User: The target is ribosome-binding factor A from Porphyromonas: MCEKLIMKYKELKRLESELNRELGLLLAPPLTDLREIKSICHQVRTTDLQPFEEKEVCIAVVLRLYSPESLLATKRVKRGITRELSQALRINYSYTSNLTGEVRVRYQLIHPFLEKVDETALEILKDKAR

The starting nanobody, numbered sequentially, is: QVQLVESGGGLVQAGGSLRLSCAASGYLSGIDWMGWFRQAPGKEREGVAAMSISSDKALYADSVKGRFTISRDKGKNTVYLQMDSLKPEDTATYYCAAIVGDSDDGEYDHWGQGTQVTVSS

Predicted starting complex, target first:
């Protein structure tokens, strides 16, 4: 096979993968069962977190799955999420609330953080679908 | 109601500097972060810099780190963006945003109208 054709095929597959990831998250309905937040945080811990901290990735992934408009737009965080995160991460509510505000800002400012959060959230959605 | 007014945009040569200001007025209860976003024609809006109102912690996008500095007046709800070593790729409409504290009781964010920054080569 011509090396030029192989390179074109690889680029097509890369673009297809990126599009499917973006559409998968955009089209998925928000999760609603807050009891799963602790399990989701455990799943985040099993990923390569560098250079990011566990707490910030956990909060962002949970927001991306349960309250995506609070990350993607300027909408309020849905009821109960901050409290469940506080319990799952074993940090007090006030600190959790402050960190959640910071995480929303990080997601909008730091593109590598956005990519990590979105990739992790999609992996979690895929695991739930099995 | 919260109002955000940006100022300080304009035309500048590459390598030059500009200082943007964003003054917040009206009902300011609960503002947690203030910061700057930008959008160039044909591109997605991207974050530039933000500052926590309670702690003065600053966060920067990688593309501007070391060149831009966010600051504020402690007695006022005014943030500044000092933009040094400007490049043509910094050309964009710059928007100020105020991000209200994150709580289960529901809060929302506010945006300014934008100010144009144009960096010529």
């Amino acid at each position: 096979m011509c090396e030029k054709l192989i390179m074109k095929y690889k680029e097509l597959k890369r673009l297809e993968s990126e599009l499917n990831r973006e559409l998968g998250l955009l089209l998925a309905p928000p999760l609603t069962d807050l009891r799963e937040i602790k399990s989701i945080c455990h799943q985040v811990r099993t990923t390569d977190l560098q250079p990011f901290e566990e707490k910030e990735v956990c909060i962002a992934v949970v927001l991306r799955l349960y309250s995506p408009e609070s990350l993607l737009a300027t909408k309020r965080v849905k009821r109960g999420i901050t409290r469940e995160l506080s319990q799952a991460l074993r940090i007090n509510y006030s600190y959790t609330s402050n960190l959640t505000g910071e995480v929303r800002v990080r997601y909008q400012l730091i593109h590598p953080f956005l990519e990590k959060v979105d990739e992790t959230a999609l992996e979690i959605l895929k695991d739930k679908a099995r | 109601q919260v109002q955000l007014v940006e100022s300080g945009g304009g035309l500048v040569q590459a390598g030059g500097s500009l200082r943007l200001s964003c003054a917040a007025s009206g009902y300011l209860s609960g503002i947690d972060w203030m910061g700057w976003f930008r959008q160039a024609p044909g591109k997605e809006r991207e974050g530039v810099a933000a500052m926590s109102i309670s702690s003065d912690k600053a966060l920067y996008a990688d593309s501007v780190k070391g060149r831009f500095t966010i600051s504020r007046d402690k007695g006022k709800n005014t943030v500044y963006l000092q933009m040094d070593s400007l490049k043509p790729e910094d050309t964009a409409t710059y928007y100020c945003a105020a991000i209200v504290g994150d709580s289960d009781d529901g809060e929302y964010d506010h945006w300014g109208q934008g100010t144009q920054v144009t960096v010529s080569s």

Advisor: All structures and binding outcomes here are computed predictions, not measurements.

User: The binder's Trp33 in CDR1 packs against target Glu102 and Val105, while its Ile99 in CDR3 grazes target Val105 and Gln108. Is complex formation favoured or disfavoured by tyrosine in place of Trp33 and leucine in place of Ile99?

Advisor: Disfavoured, by prediction, and no reliable pose emerges. Tyrosine's smaller ring may cover Val105 less well, but either substitution could be responsible.

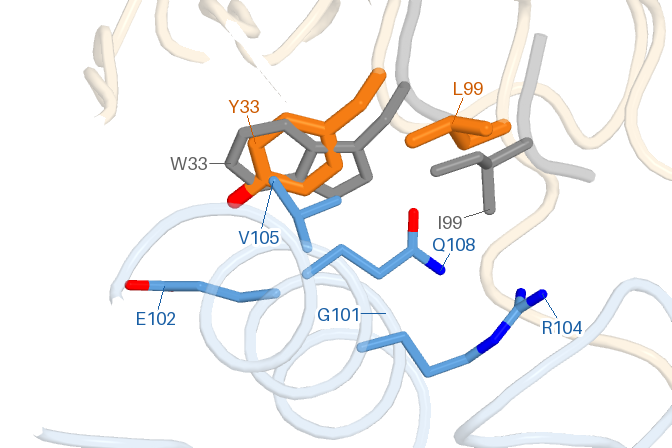
Tyr33 and Leu99 near target Glu102, Val105 and Gln108, with old side chains gray, new ones orange and target residues blue. In every panel, a dashed line is a polar contact in that particular model; only those that persist from model to model count as bonds in the text.

User: Binder Asp32 lightly touches target Gly101. How would binding shift with asparagine in place of Asp32 and aspartate in place of its neighbour Trp33?

Advisor: It would likely weaken sharply, with no dependable pose. Trading a broad ring for a negative charge beside target Glu102 is a plausible cause, though untested alone.

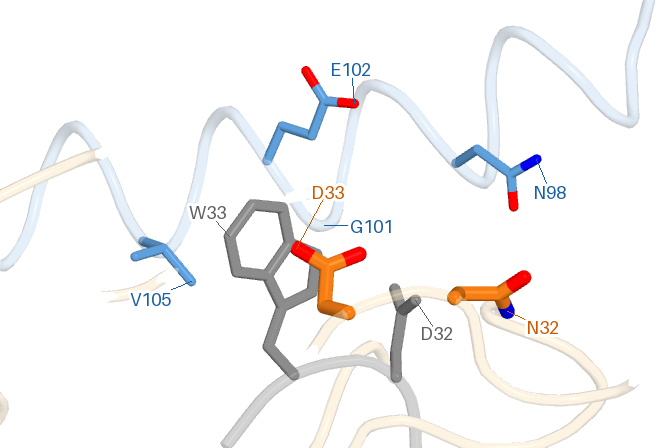
Asn32 and Asp33 near target Gly101, Glu102 and Val105.

User: Binder Gly101 in CDR3 has no steady target contact. What is the impact of proline in its place?

Advisor: Predicted binding strength is essentially unaffected. Proline makes no lasting contact either, and the loop apparently tolerates its rigidity. The starting design remains the reference.

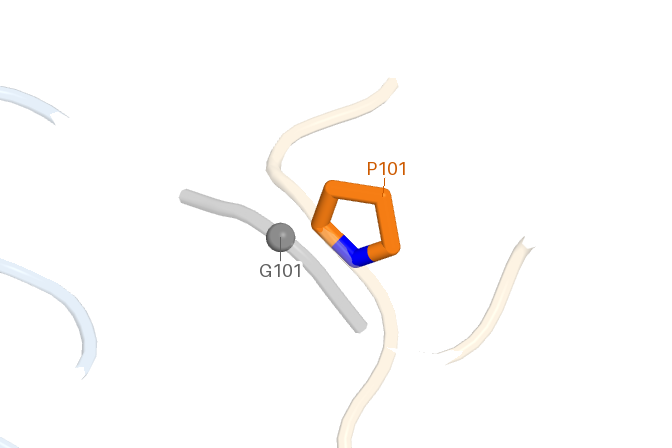
Proline in place of binder Gly101, with no target residue close enough to draw.

User: Binder Leu59 in CDR2 rests against target Val105 and Arg106, and Asp104 in CDR3 against target Arg79. With alanine in place of Leu59 and serine in place of Asp104, is binding tighter or looser?

Advisor: Much looser, the prediction says, and the binder has no clear placement. Lost hydrophobic packing or lost negative charge near Arg79 could each contribute.

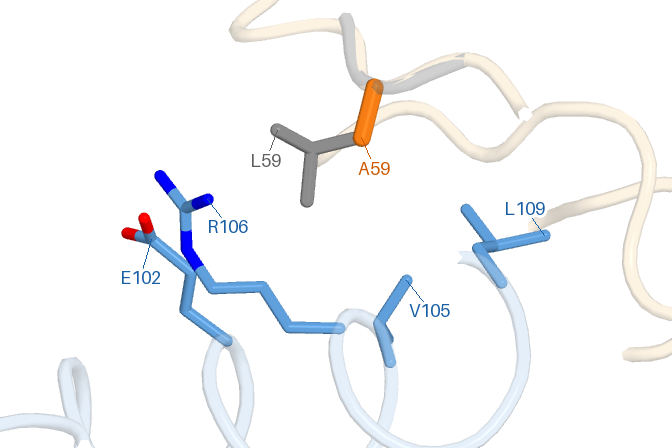
Ala59, overlaid on the reference pose, near target Val105 and Arg106.

User: Binder Asp102 in CDR3 brushes target Val77, Thr82, Ser97 and Arg104. Predict the outcome of methionine in place of Asp102 with glycine in place of Leu59.

Advisor: Complex formation is predicted to be strongly disfavoured, without a trustworthy pose. Glycine removes the side chain that meets Val105, and methionine may crowd its surroundings; their effects cannot be separated.

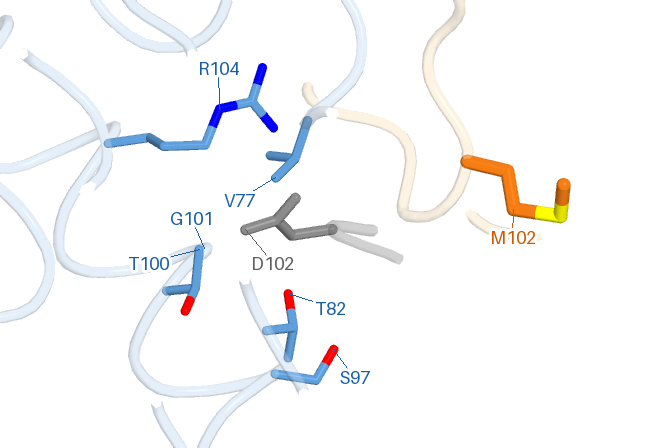
Met102, overlaid on the reference pose, near target Val77, Thr82, Ser97 and Arg104.

User: Binder Lys57 in CDR2 packs and forms a salt bridge with target Glu102, close to the like-charged Arg106. Binder Asp109 in CDR3 lies against target Thr74 and bridges to Arg104. Do valine in place of Lys57 and leucine in place of Asp109 favour the complex?

Advisor: They heavily disfavour it in the prediction, and no pose is convincing. Neither hydrophobic side chain can form a salt bridge, so two charge pairs disappear together, which probably explains the loss.

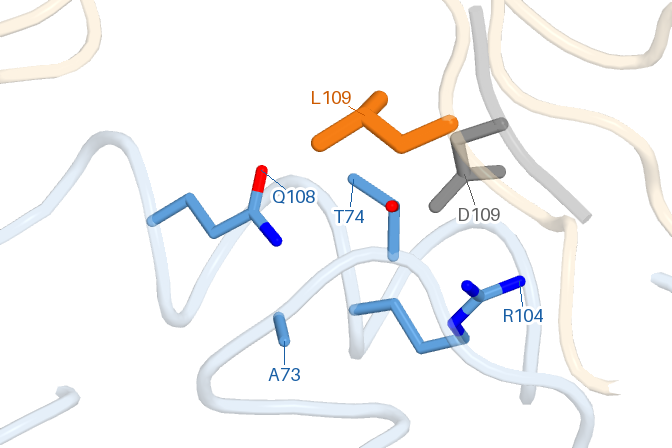
Leu109, overlaid on the reference pose, near target Thr74 and Arg104.

User: Binder Tyr108 in CDR3 just reaches target Thr74. How would binding shift with histidine in place of Tyr108 and proline in place of Leu59?

Advisor: It would likely weaken greatly, leaving the pose uncertain. Proline may distort the strand as well as give up leucine's packing, although histidine's share is unknown.

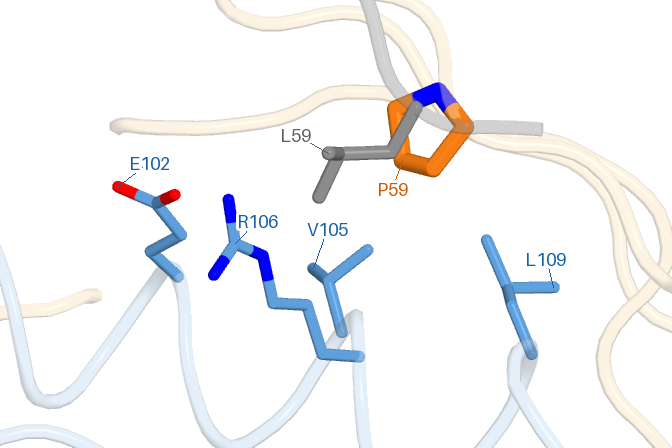
Pro59 near target Val105, Arg106 and Leu109.

User: What is the impact of tryptophan in place of Leu59, by target Val105, and glutamine in place of Asp102, by target Thr82?

Advisor: Predicted binding strength decreases, and the pose is unreliable. Both side chains grow, so crowding at either site is possible.

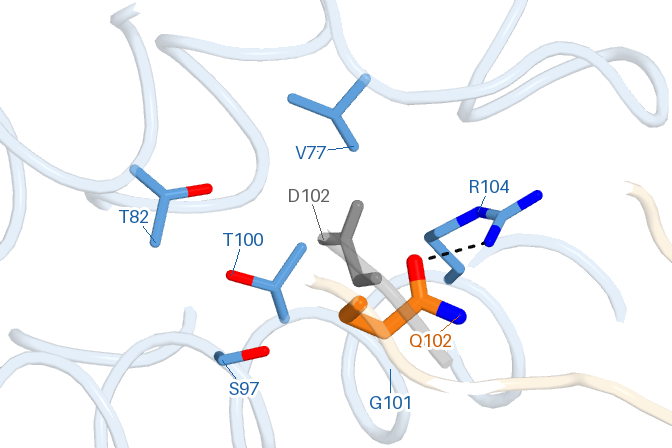
Gln102 near target Val77, Thr82, Ser97 and Arg104.

User: Binder Leu59 and Ile99 both contact target Val105. Is a variant with alanine in place of Leu59 and leucine in place of Ile99 tighter or looser than the reference?

Advisor: Far looser, as modelled, with no credible pose. Both substitutions may disturb the hydrophobic cover over Val105, but neither has been seen alone.

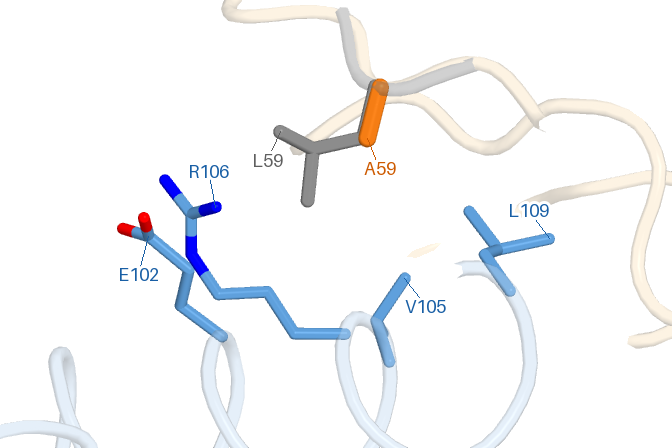
Ala59, overlaid on the reference pose, near target Glu102, Val105 and Arg106.

User: Predict the outcome of glutamine in place of binder Tyr108, which only grazes target Thr74.

Advisor: Complex formation is predicted to be favoured, and this variant becomes the reference. Glutamine touches Thr74 just as lightly, so the contacts do not explain the gain.

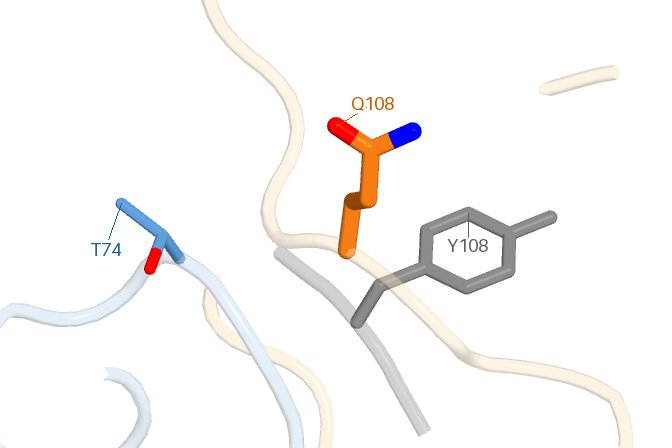
Binder Gln108 beside target Thr74.

User: Binder Gly106 in CDR3 skims target Arg76. Is complex formation favoured or disfavoured by aspartate in its place?

Advisor: Neither; it is predicted to be about the same, so glycine stays. Aspartate also only skims Arg76, forming no salt bridge, which may be why its charge adds nothing.

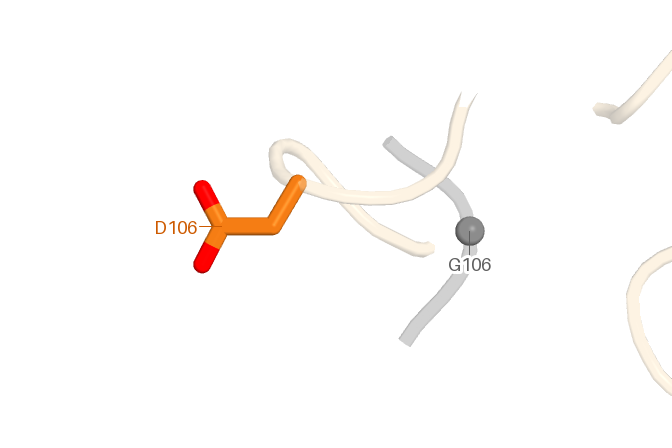
Asp106, with the previous binder overlaid on the new pose and no target residue close enough to draw.

User: How would binding shift with glutamate in place of binder Leu59, the partner of target Val105 and Arg106?

Advisor: It would likely weaken drastically, and no dependable pose remains. This lone substitution shows that position 59 matters. Despite the nearby positive charge, the site seems to want nonpolar contact with valine and the arginine's carbon chain.

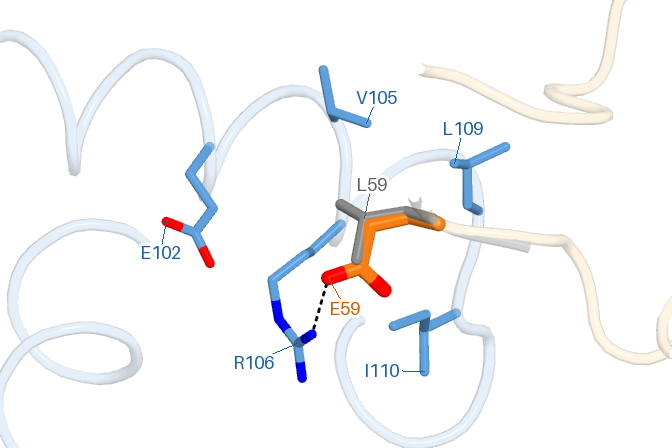
Glu59 near target Glu102, Val105, Arg106 and Leu109.

User: Binder Lys57 pairs with target Glu102, while binder Gly101 lacks a steady partner. What is the impact of arginine in place of Lys57 and proline in place of Gly101?

Advisor: Predicted binding strength increases, and both enter the reference. Arg57 keeps the salt bridge, still near Arg106, but no longer packs on Glu102. Pro101 brushes target Ser97, Asn98 and Thr100. Binder Ile99 now packs against target Gly101 and Val105, and binder Asp102 against target Val77, while binder Ser103 loses a backbone hydrogen bond to target Arg76. CDR3 seems to seat more closely. Proline alone was neutral earlier, so arginine or the combination may be responsible.

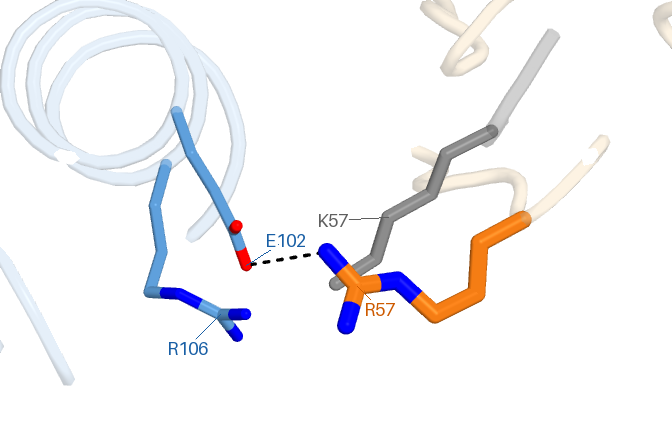
Arg57 with target Glu102 and Arg106.

User: Binder Asp109 meets target Thr74 and forms a salt bridge with Arg104. With alanine in its place, is binding tighter or looser?

Advisor: It is expected to be much looser, with no clear pose. Nothing else changes, so the missing charge pair with Arg104 is the likely cause.

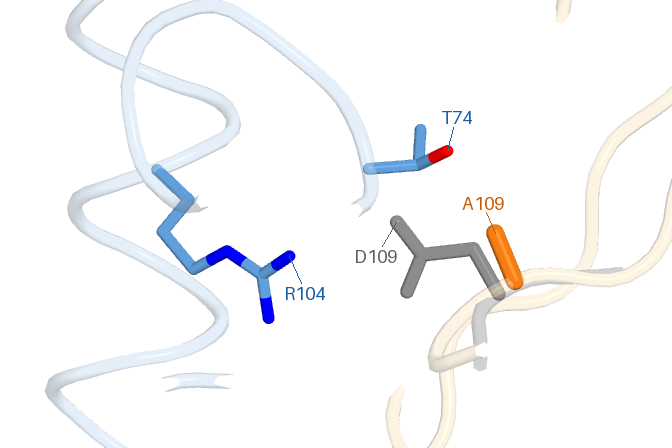
Ala109 near target Thr74 and Arg104.

User: Binder Leu59 now only lightly touches target Val105, Arg106 and Leu109. Predict the outcome of isoleucine in its place.

Advisor: Complex formation is predicted to be disfavoured. Isoleucine packs against target Arg106, Leu109 and Ile110, though it loses Val105. The contacts do not readily explain the decline; leucine's shape may matter as well as its hydrophobicity.

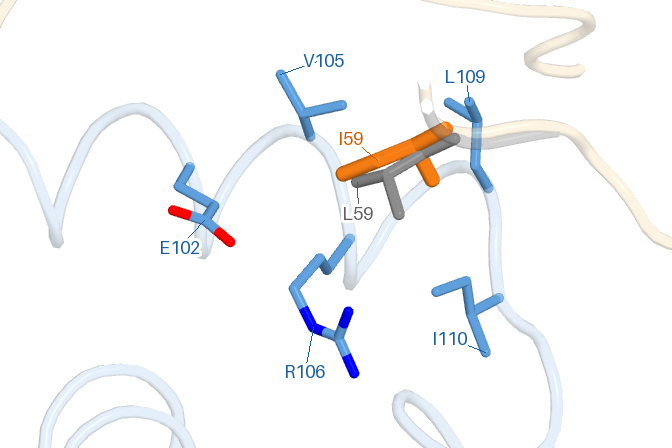
Ile59 near target Val105, Arg106, Leu109 and Ile110.

User: Binder Asp102 now packs on target Val77 and Thr100 and hydrogen-bonds to Thr82 and, through backbone, to Ser97 and Thr100. Binder Ser103 grazes target Arg76 and Tyr93. Do glycine in place of Asp102 and lysine in place of Ser103 favour the complex?

Advisor: They are predicted to favour it, and both are carried forward. Gly102 hydrogen-bonds through its backbone to Thr82, Ser97 and Thr100, including a backbone-to-backbone bond with Ser97. Lys103 brushes Val77, Tyr93 and Ser97, and binder Asp105 gains a salt bridge with target Arg79. Glycine may let the loop lie closer, though neither substitution can claim the gain alone.

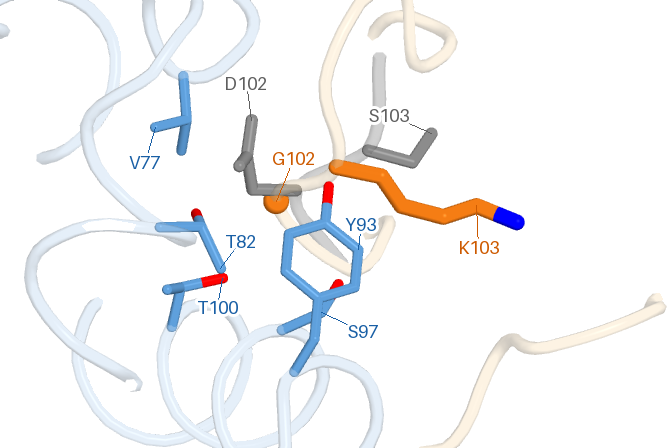
Gly102 and Lys103 among target Val77, Thr82, Tyr93, Ser97 and Thr100.

User: Binder Gly106 sits lightly by target Arg76, and binder Asp109 bridges to target Arg104. How would binding shift with arginine in place of Gly106 and glutamate in place of Asp109?

Advisor: It would likely weaken severely, without a reliable pose. Arginine could be repelled by Arg76, or glutamate could be too long for the bridge despite keeping the charge.

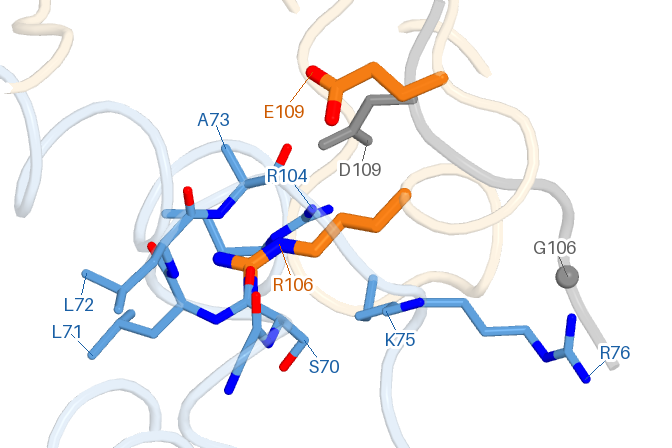
Arg106 and Glu109, overlaid on the reference pose, near target Lys75, Arg76 and Arg104.

User: Binder Asp32 now has no steady target contact. What is the impact of threonine in its place?

Advisor: Predicted binding strength is about unchanged, so aspartate stays. Threonine grazes target Asn98. Binder Gln108 hydrogen-bonds to the backbone of target Thr74, and binder Trp111 packs on target Ala73 and bonds to its backbone, but these additions bring no evident benefit.

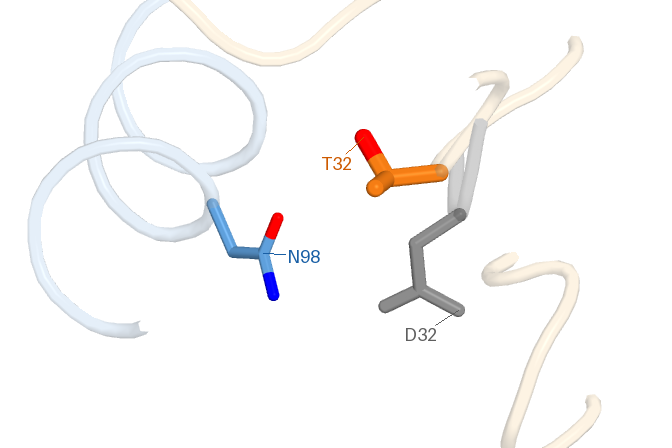
Thr32 beside target Asn98.

User: Which design is best overall?

Advisor: The one carrying Arg57, Pro101, Gly102, Lys103 and Gln108. Its predicted binding is far better than the start's, with a confidently modelled interface: QVQLVESGGGLVQAGGSLRLSCAASGYLSGIDWMGWFRQAPGKEREGVAAMSISSDRALYADSVKGRFTISRDKGKNTVYLQMDSLKPEDTATYYCAAIVPGKDDGEQDHWGQGTQVTVSS

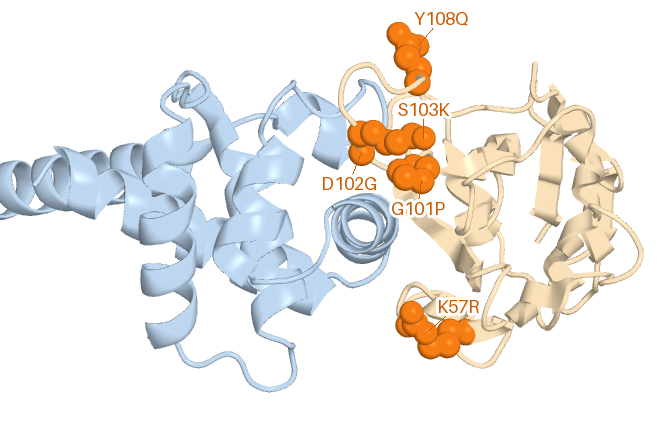
The final complex, target pale blue and binder pale orange, with side chains that differ from the start as orange spheres.

User: What does this target want from a binder?

Advisor: The predictions favour hydrophobic cover along the target helix bearing Val105, Arg106 and Gln108, supplied by binder Trp33, Ile99, Leu59 and framework Phe37. They also favour complementary charges: binder Arg57 against target Glu102, Asp109 against target Arg104, and Asp104 and Asp105 by target Arg79. In CDR3, binder Pro101 and Gly102 suit a close approach to target Ser97, with glycine's backbone also bonding to Thr82 and Thr100. Glutamine is preferred to tyrosine at binder position 108, for reasons the contacts leave open.

The clearest things to avoid are replacing Leu59, even with isoleucine, and removing Asp109's charge. Smaller residues at binder position 33, longer ones at 102 and arginine at 106 also fare poorly in the predictions, but only alongside other substitutions, so those cautions are less certain.